Reading the interface between a minibinder and shikimate kinase

A phenylalanine sits midway along a strand of shikimate kinase from Cytophagales, with an aspartate beside it and a partly hydrophobic helix nearby. This patch is the target site for a 72-residue minibinder made of three helices and a short strand.

Target sequence: MKNIILVGMMSSGKTTLGKKLARALNYQFVDLDKLIEKDQGMEISSIFAQRGEAYFREVESRILKETASQKGIVLASGGGTPCFFDNMEVIKAMGISIFLDVPAGDLARRIENHGKDDRPILSGTTSLVDTLQARITDRLPYYTQADFTLKGEIDVSHLLEVLTPLL

Starting binder: QQKEEEKKKLSEKIYEEQKKAQEALAKIYLKNIKKKNPNITEEELEEAEKKFYKFVGKIHFNAEEIFKKLKQ

A model of the two together, with the target as the first chain:
Amino acid sequence: MKNIILVGMMSSGKTTLGKKLARALNYQFVDLDKLIEKDQGMEISSIFAQRGEAYFREVESRILKETASQKGIVLASGGGTPCFFDNMEVIKAMGISIFLDVPAGDLARRIENHGKDDRPILSGTTSLVDTLQARITDRLPYYTQADFTLKGEIDVSHLLEVLTPLL
Amino acid sequence: QQKEEEKKKLSEKIYEEQKKAQEALAKIYLKNIKKKNPNITEEELEEAEKKFYKFVGKIHFNAEEIFKKLKQ
């Protein structure tokens, strides 16, 4: 049973698609950020505030590598996860990797539709689209190493047809 | 002028690699459909193949990684 790993920006739909894929395959859905929070006993924002980004990225890489030994999971990685250490190499080796390529404008609309109450500092910028685009540009060299890049909406049944030969 | 020709040549190579990856996956997909549905008709197989190619247009393949994983 090969794993499936979703990479892409925050709000690209990794959790939604990941849960649907896991249900259809009878796989376990795993959210890397939730695993990190469980390991640390606090929310991601608190880890950043109390321990800093460098610490967070080290924990993230360790938890990713611990997760890589599992089979039959759909993993939603964090938006920045592929960009640090050898994490993208780990992702490529642990299963079938899928990049959800959502344009910055669409990401901005999704963030605005979900409200502001638990949004990070990104929601306070004067140019959300420009901020998202800069982040995508920096991360794209890692994201495009995935086995598949999805450039538009595709339903789970069609995606499974493409994935089945590799499972 | 030389750079433009090199870009065109690379684009044609990428297109050919995408096509080869799609064909390899389609072959396996159709084989698996036959296995799961032993009484499937040729007409149903042709329809399944057309549908497969229709939806893969939304997907870009890293052909090198796909072929590596197909060999496992």

Every structure and binding outcome here is computed, and none is measured. Substitutions are always in the binder, and residues numbered above 72 always belong to the target.

In the starting design, loop residue Asn62 hydrogen-bonds to the backbone of target Gln145 and Asp147. Lys69, in the third helix, forms a salt bridge with Asp147 and bonds to the backbone of Lys92 and Gly95. What is the likely effect of Asn62 to Asp with Lys69 to Asn?

Result: A loss in predicted binding, so the starting design remains the running best. The variant cannot be placed reliably on the target. Adding a negative charge near Asp147 while removing a positive one is a plausible cause.

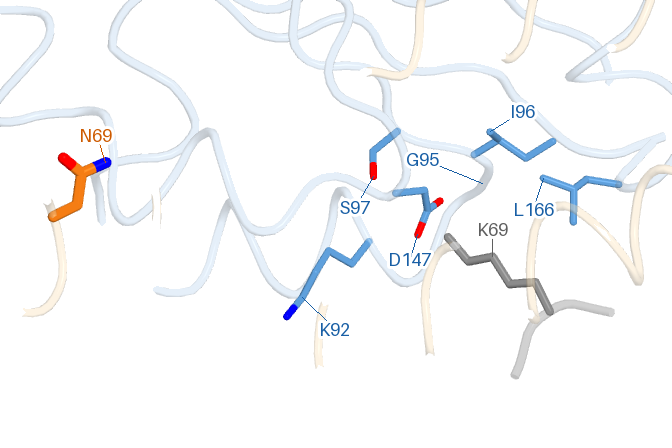
Lys69 to Asn, overlaid on the earlier pose near target Lys92, Gly95 and Asp147, with the old side chain gray, the new one orange and target residues blue. Each close-up shows one of several predicted models, with close polar atoms joined by dashes; the text counts only contacts that most of the models share.

His60, on the binder's strand, pairs backbone to backbone with target Thr149, while Glu65 in the third helix lies near the like-charged Asp147. Is His60 to Asp with Glu65 to Gly favourable or unfavourable?

Result: Strongly favourable in the prediction, and this becomes the running best. Asp60 keeps the backbone pairing and adds a salt bridge to Lys151, while Gly65 hardly reaches Asp147. Binder Leu25 and Asn62 also gain contacts. Better charge matching may help, though neither substitution can be credited alone.

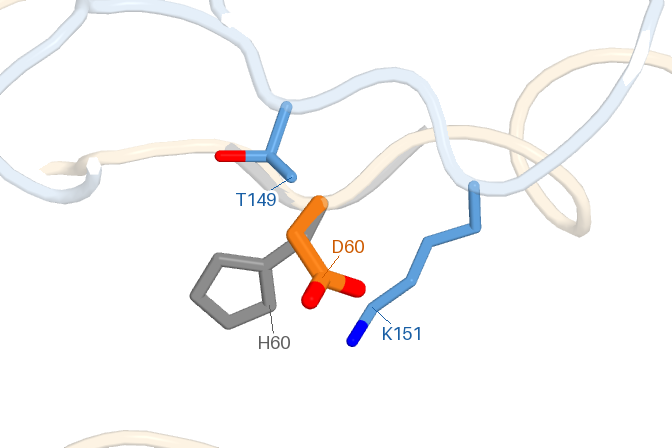
His60 to Asp, with target Thr149 and Lys151.

Lys58, in the loop before the strand, hydrogen-bonds to the backbone of target Lys151 and Glu153. Ile66, in the third helix, rests against Phe148 and Leu166. After Lys58 to Val and Ile66 to Gly, how well does the design bind?

Result: Far less well, the prediction says, and no dependable pose emerges. Glycine probably leaves a hollow beside Phe148, and a branched valine may suit the loop poorly.

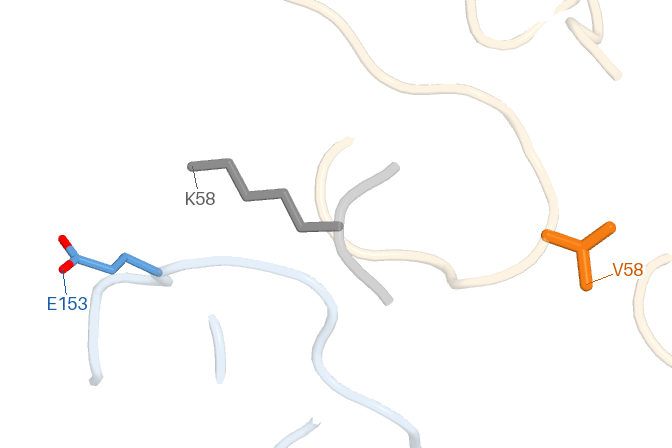
Lys58 to Val, overlaid on the earlier pose beside target Glu153.

Leu10 and Asn32, both in the first helix, make no lasting contact with the target. Do Leu10 to Glu and Asn32 to Gln make a better or a worse binder?

Result: A better binder as modelled, and both substitutions carry forward. Glu10 still has no steady partner, and Gln32 only brushes Thr164 and Pro165. Elsewhere, binder Phe55 gains contact with Ile154 and Asn62 loses a bond to Thr144. These small shifts do not clearly explain the gain.

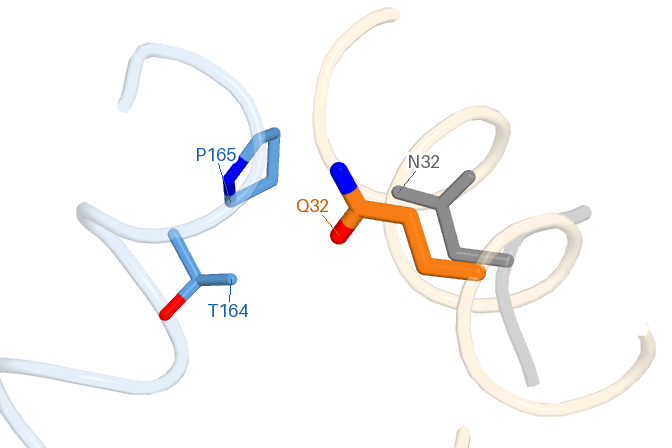
Asn32 to Gln, with target Thr164 and Pro165.

Phe55, in the second helix, now lies against target Ile154 and His158, and Lys58 still bonds to Lys151 and Glu153. Would you agree that Phe55 to Asn with Lys58 to Gly beats the running best?

Result: Agree; it is predicted to bind better and becomes the running best. Asn55 stays against His158 and hydrogen-bonds to Glu161, while Gly58 keeps the backbone bond to Lys151. Binder Gln32 gains a bond to the Thr164 backbone, although Asp60 loses its salt bridge. A neutral polar group may suit this polar part of the target helix, and glycine may ease the turn into the strand.

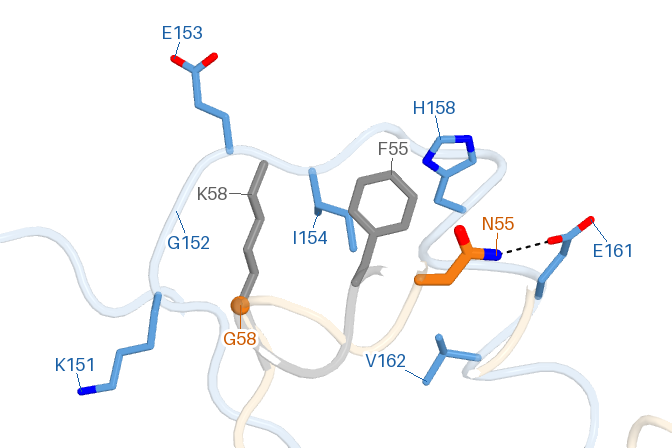
Lys58 to Gly and Phe55 to Asn, with target Lys151, Glu153, Ile154, His158 and Glu161.

Phe61, on the strand, presses against target Phe148 and Val162, and Ile66 also meets Phe148. What is the likely effect of Phe61 to Leu with Ile66 to Arg?

Result: A large loss in predicted binding, with no reliable placement. Leucine offers less surface than the aromatic ring, and arginine brings charge to a hydrophobic patch, so either could be responsible.

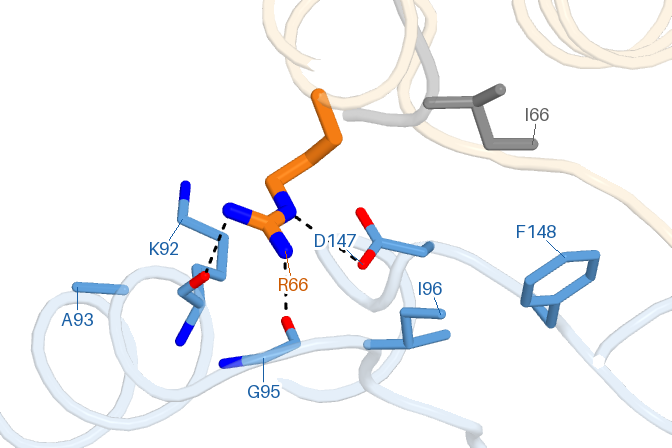
Ile66 to Arg, with target Ile96, Asp147 and Phe148.

Ile28, in the first helix, touches target Pro165, while Ile66 sits on Phe148. Is Ile28 to Val with Ile66 to Val favourable or unfavourable?

Result: Neither; the prediction looks neutral, and the running best stays. Each valine keeps the same partner as the isoleucine it replaces. Both side chains are hydrophobic and branch at the beta carbon, next to the backbone, which may explain the tolerance.

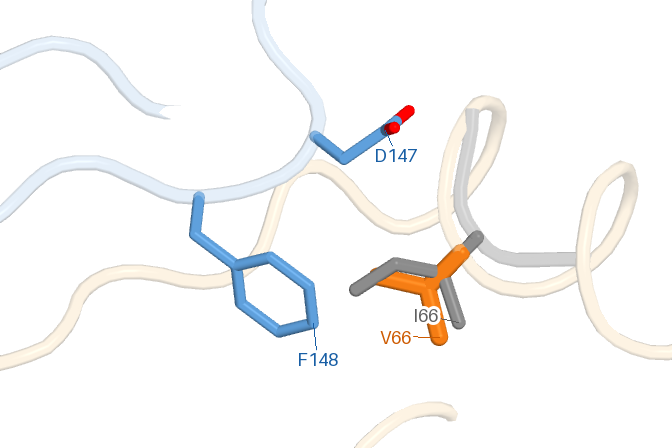
Ile66 to Val, with target Asp147 and Phe148.

Leu25, in the first helix, nestles among target Phe148, Pro165 and Leu166. Phe52, in the second, only grazes Glu161, Val162 and Pro165. After Leu25 to Val and Phe52 to Met, how well does the design bind?

Result: It is expected to bind far less well, and its position on the target is uncertain. Valine may be too short to span the gap that leucine fills, and losing the Phe52 ring could disturb the binder's own packing.

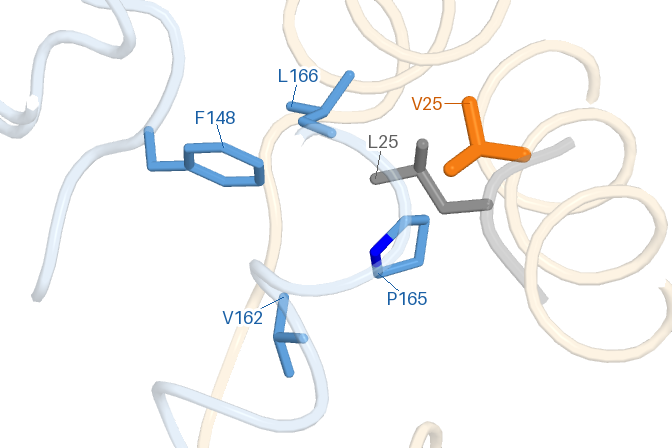
Leu25 to Val, overlaid on the earlier pose with target Phe148, Val162, Pro165 and Leu166.

In the second helix, Lys51 forms a salt bridge with target Glu161, and Val56 just reaches Val162. Do Lys51 to Tyr and Val56 to Leu make a better or a worse binder?

Result: A worse binder, by prediction. Tyr51 lies against Glu161 and Leu56 against Val162, but the salt bridge goes, as does the bond from binder Asn55 to Glu161. Extra hydrophobic contact apparently fails to make up for the glutamate's lost polar partners.

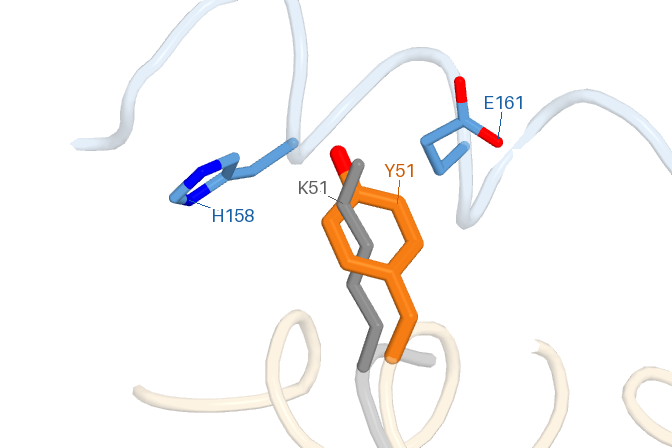
Lys51 to Tyr, with target His158 and Glu161.

Gly58 bonds through its backbone to target Lys151, while Lys69 ties together Asp147 and the backbone of Lys92 and Gly95. Would you agree that Gly58 to Tyr with Lys69 to Tyr improves on the running best?

Result: Disagree; predicted binding is much worse. Tyr58 keeps the backbone bond. Tyr69 touches target Lys2, Gly95, Ile96 and Leu166 but makes neither the lysine's hydrogen bonds nor its salt bridge, a likely source of the loss.

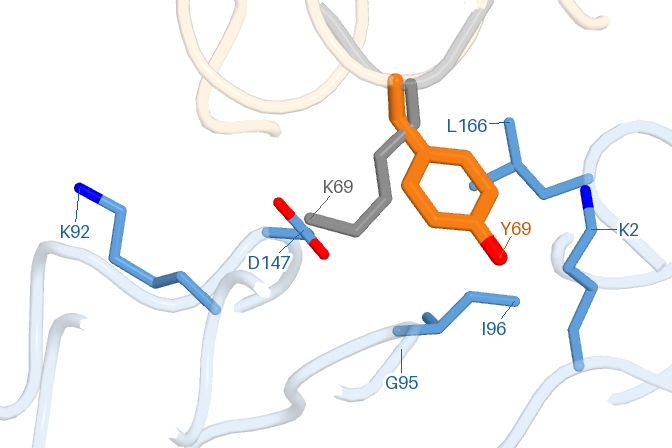
Lys69 to Tyr, with target Lys2, Lys92, Gly95, Ile96, Asp147 and Leu166.

Ile28 contacts target Pro165, and Asn55 leans on His158 while bonding to Glu161. What is the likely effect of Ile28 to Val with Asn55 to Asp?

Result: A loss in computed binding. Val28 still meets Pro165 and Asp55 still meets His158, but a negative charge now faces Glu161 in place of a hydrogen bond. Since Val28 also appears in a neutral design, this repulsion is the likelier cause.

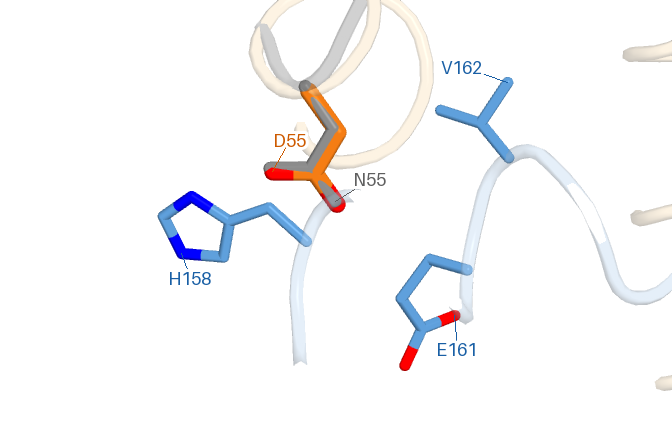
Asn55 to Asp, with target His158, Glu161 and Val162.

Gly58 pairs with the backbone of target Lys151, and Ile66 covers part of Phe148. Is Gly58 to Asp with Ile66 to Met favourable or unfavourable?

Result: Strongly unfavourable as modelled, with no trustworthy pose. The loop may prefer glycine's freedom, and the long, flexible methionine may fit Phe148 less well than a compact branched residue.

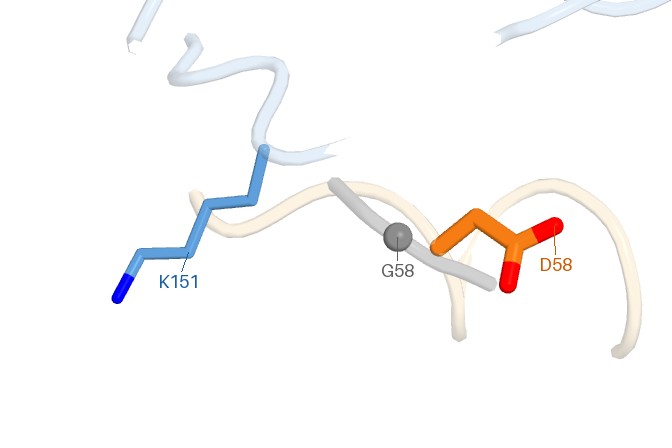
Gly58 to Asp, with target Lys151.

Asn55 engages target His158 and Glu161, and Ile66 adjoins Phe148. After Asn55 to Asp and Ile66 to Leu, how well does the design bind?

Result: Far less well in the prediction, which settles on no clear arrangement. Asp55 presumably repels Glu161 again. The steeper fall than in the earlier Asp55 design suggests that leucine adds harm, so shape seems to matter at position 66 as well as hydrophobicity.

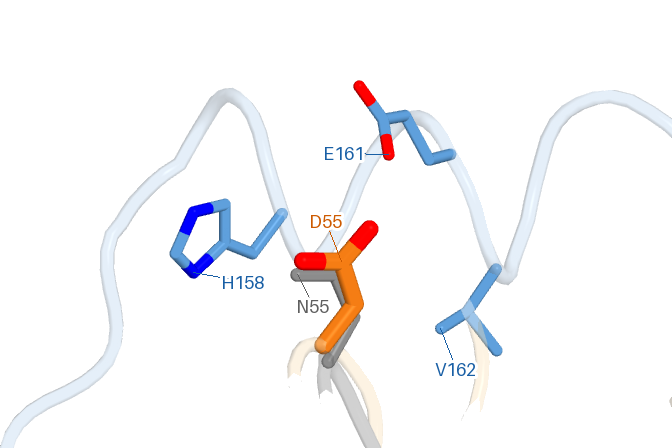
Asn55 to Asp, beside target His158, Glu161 and Val162.

Tyr29, in the first helix, lies against target Glu161. Asp60 pairs with the Thr149 backbone and touches Lys151. Do Tyr29 to Asn and Asp60 to Trp make a better or a worse binder?

Result: A much worse binder, as computed. Asn29 scarcely reaches Glu161 and Pro165. Trp60 keeps the backbone bond but rests on Thr149 instead of Lys151, and binder Gln32 loses its bond to Thr164. Losing the tyrosine's packing and the acid near Lys151 may both contribute.

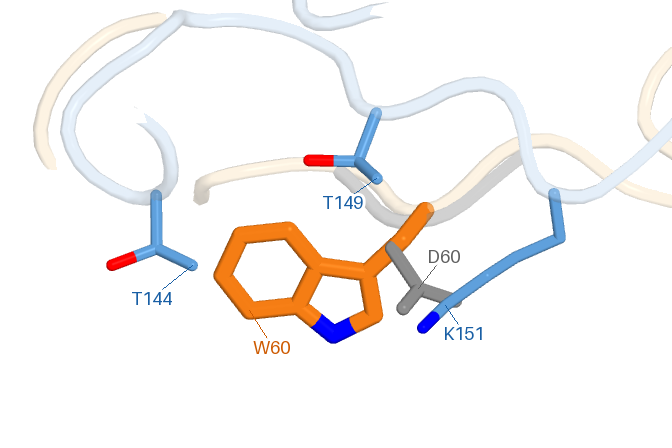
Asp60 to Trp, with target Thr144, Thr149 and Lys151.

Phe52 skims the target helix around Val162, while Lys69 holds Asp147 and the backbone of Lys92 and Gly95. Would you agree that Phe52 to Ile with Lys69 to Trp beats the running best?

Result: Disagree; it is predicted to bind far worse and cannot be positioned with confidence. Tryptophan cannot reproduce the lysine's charged contacts, which fits the other losses involving position 69, though each of those designs also carries a second substitution.

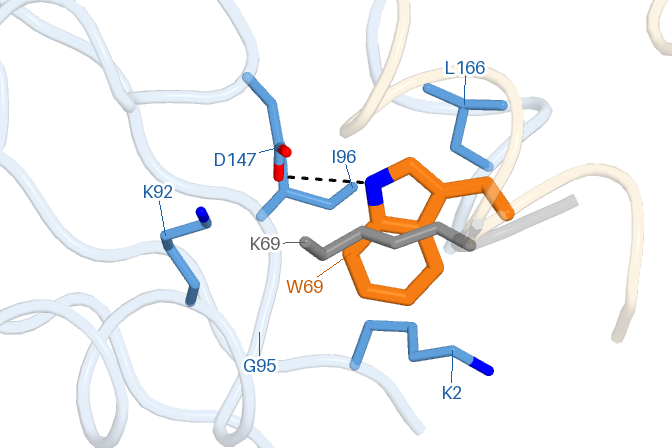
Lys69 to Trp, with target Lys92, Gly95, Ile96 and Asp147.

Phe52 makes only glancing contact around target Val162, whereas Phe61 sits against both Phe148 and Val162. What is the likely effect of Phe52 to Tyr with Phe61 to Tyr?

Result: A loss in modelled binding. Tyr61 keeps both partners and Tyr52 settles against Val162, while binder Lys51 loses its packing against Glu161. The contacts offer no clear explanation, although hydroxyl groups may be costly to bury in hydrophobic surroundings.

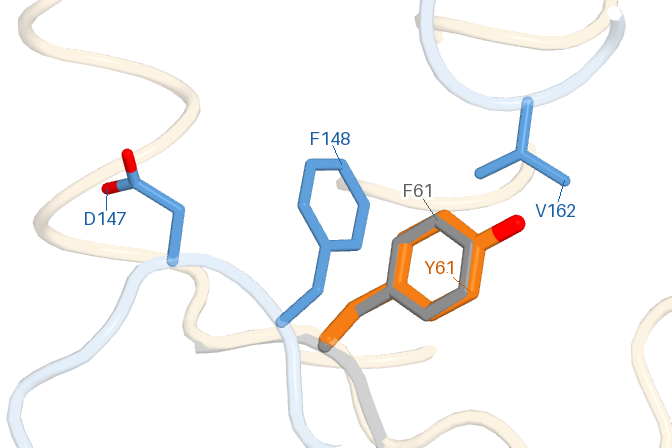
Phe61 to Tyr, with target Asp147, Phe148 and Val162.

Asn55 touches target His158 and bonds to Glu161, and Gly65 has almost no contact with Asp147. Is Asn55 to Ser with Gly65 to Glu favourable or unfavourable?

Result: Neither; predicted binding is comparable, and the running best stays. Ser55 keeps the His158 contact without the Glu161 bond. Glu65 again approaches the like-charged Asp147, but here it also forms a salt bridge with Lys92, which may offset the cost.

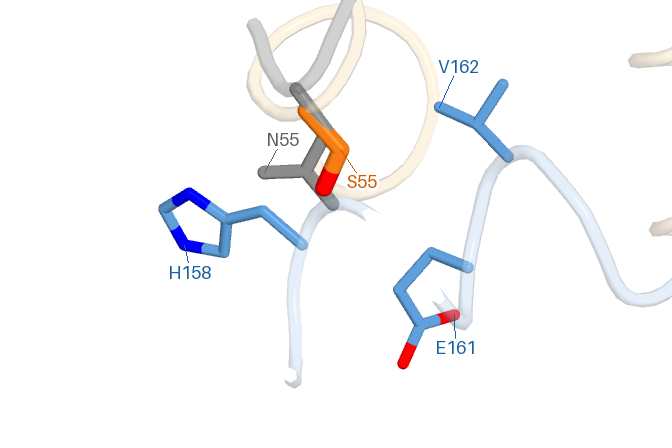
Asn55 to Ser, with target His158, Glu161 and Val162.

The best design overall carries Leu10 to Glu, Asn32 to Gln, Phe55 to Asn, Lys58 to Gly, His60 to Asp and Glu65 to Gly. It is predicted to bind far better than the start, with a confidently modelled interface.

Final binder: QQKEEEKKKESEKIYEEQKKAQEALAKIYLKQIKKKNPNITEEELEEAEKKFYKNVGGIDFNAEGIFKKLKQ

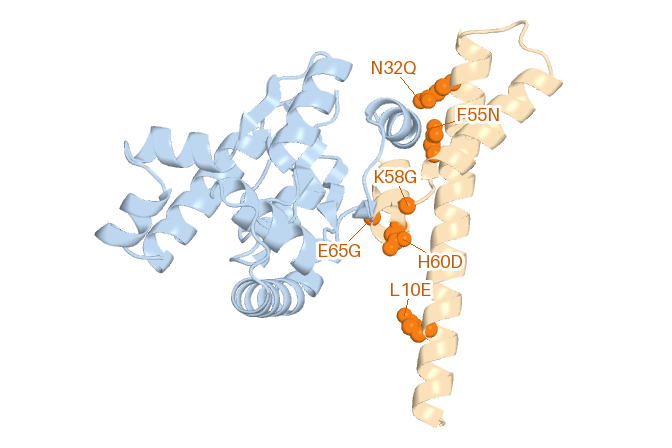
The whole final complex, with the target pale blue, the binder pale orange and the side chains that differ from the start as orange spheres.

The predictions favour a binder whose residues 58 to 62 pair with the backbone of target Lys151, Thr149 and Asp147, while hydrophobic side chains cover Phe148, Val162, Pro165 and Leu166. Binder Leu25, Ile28, Ile59, Phe61, Ile66 and Leu70 supply that cover. Leucine looks preferable at 25 and phenylalanine at 61, with isoleucine or valine at 28 and 66.

Around this core, they favour matched polar groups: Lys69 for Asp147 and the nearby backbone, Lys51 and a small neutral polar residue at 55 near Glu161, and aspartate at 60 beside Lys151. Tyr29 against Glu161, Gln32 reaching Thr164 and glycine at 58 complete the rim.

Because the substitutions come in pairs, these preferences for single positions are inferences. With that caution, the predictions argue against removing the lysines that face target acids, placing an uncompensated negative charge beside Asp147 or Glu161, and shortening Leu25. They also disfavour adding polar groups to the hydrophobic core or giving up the compact, beta-branched side chain at 66.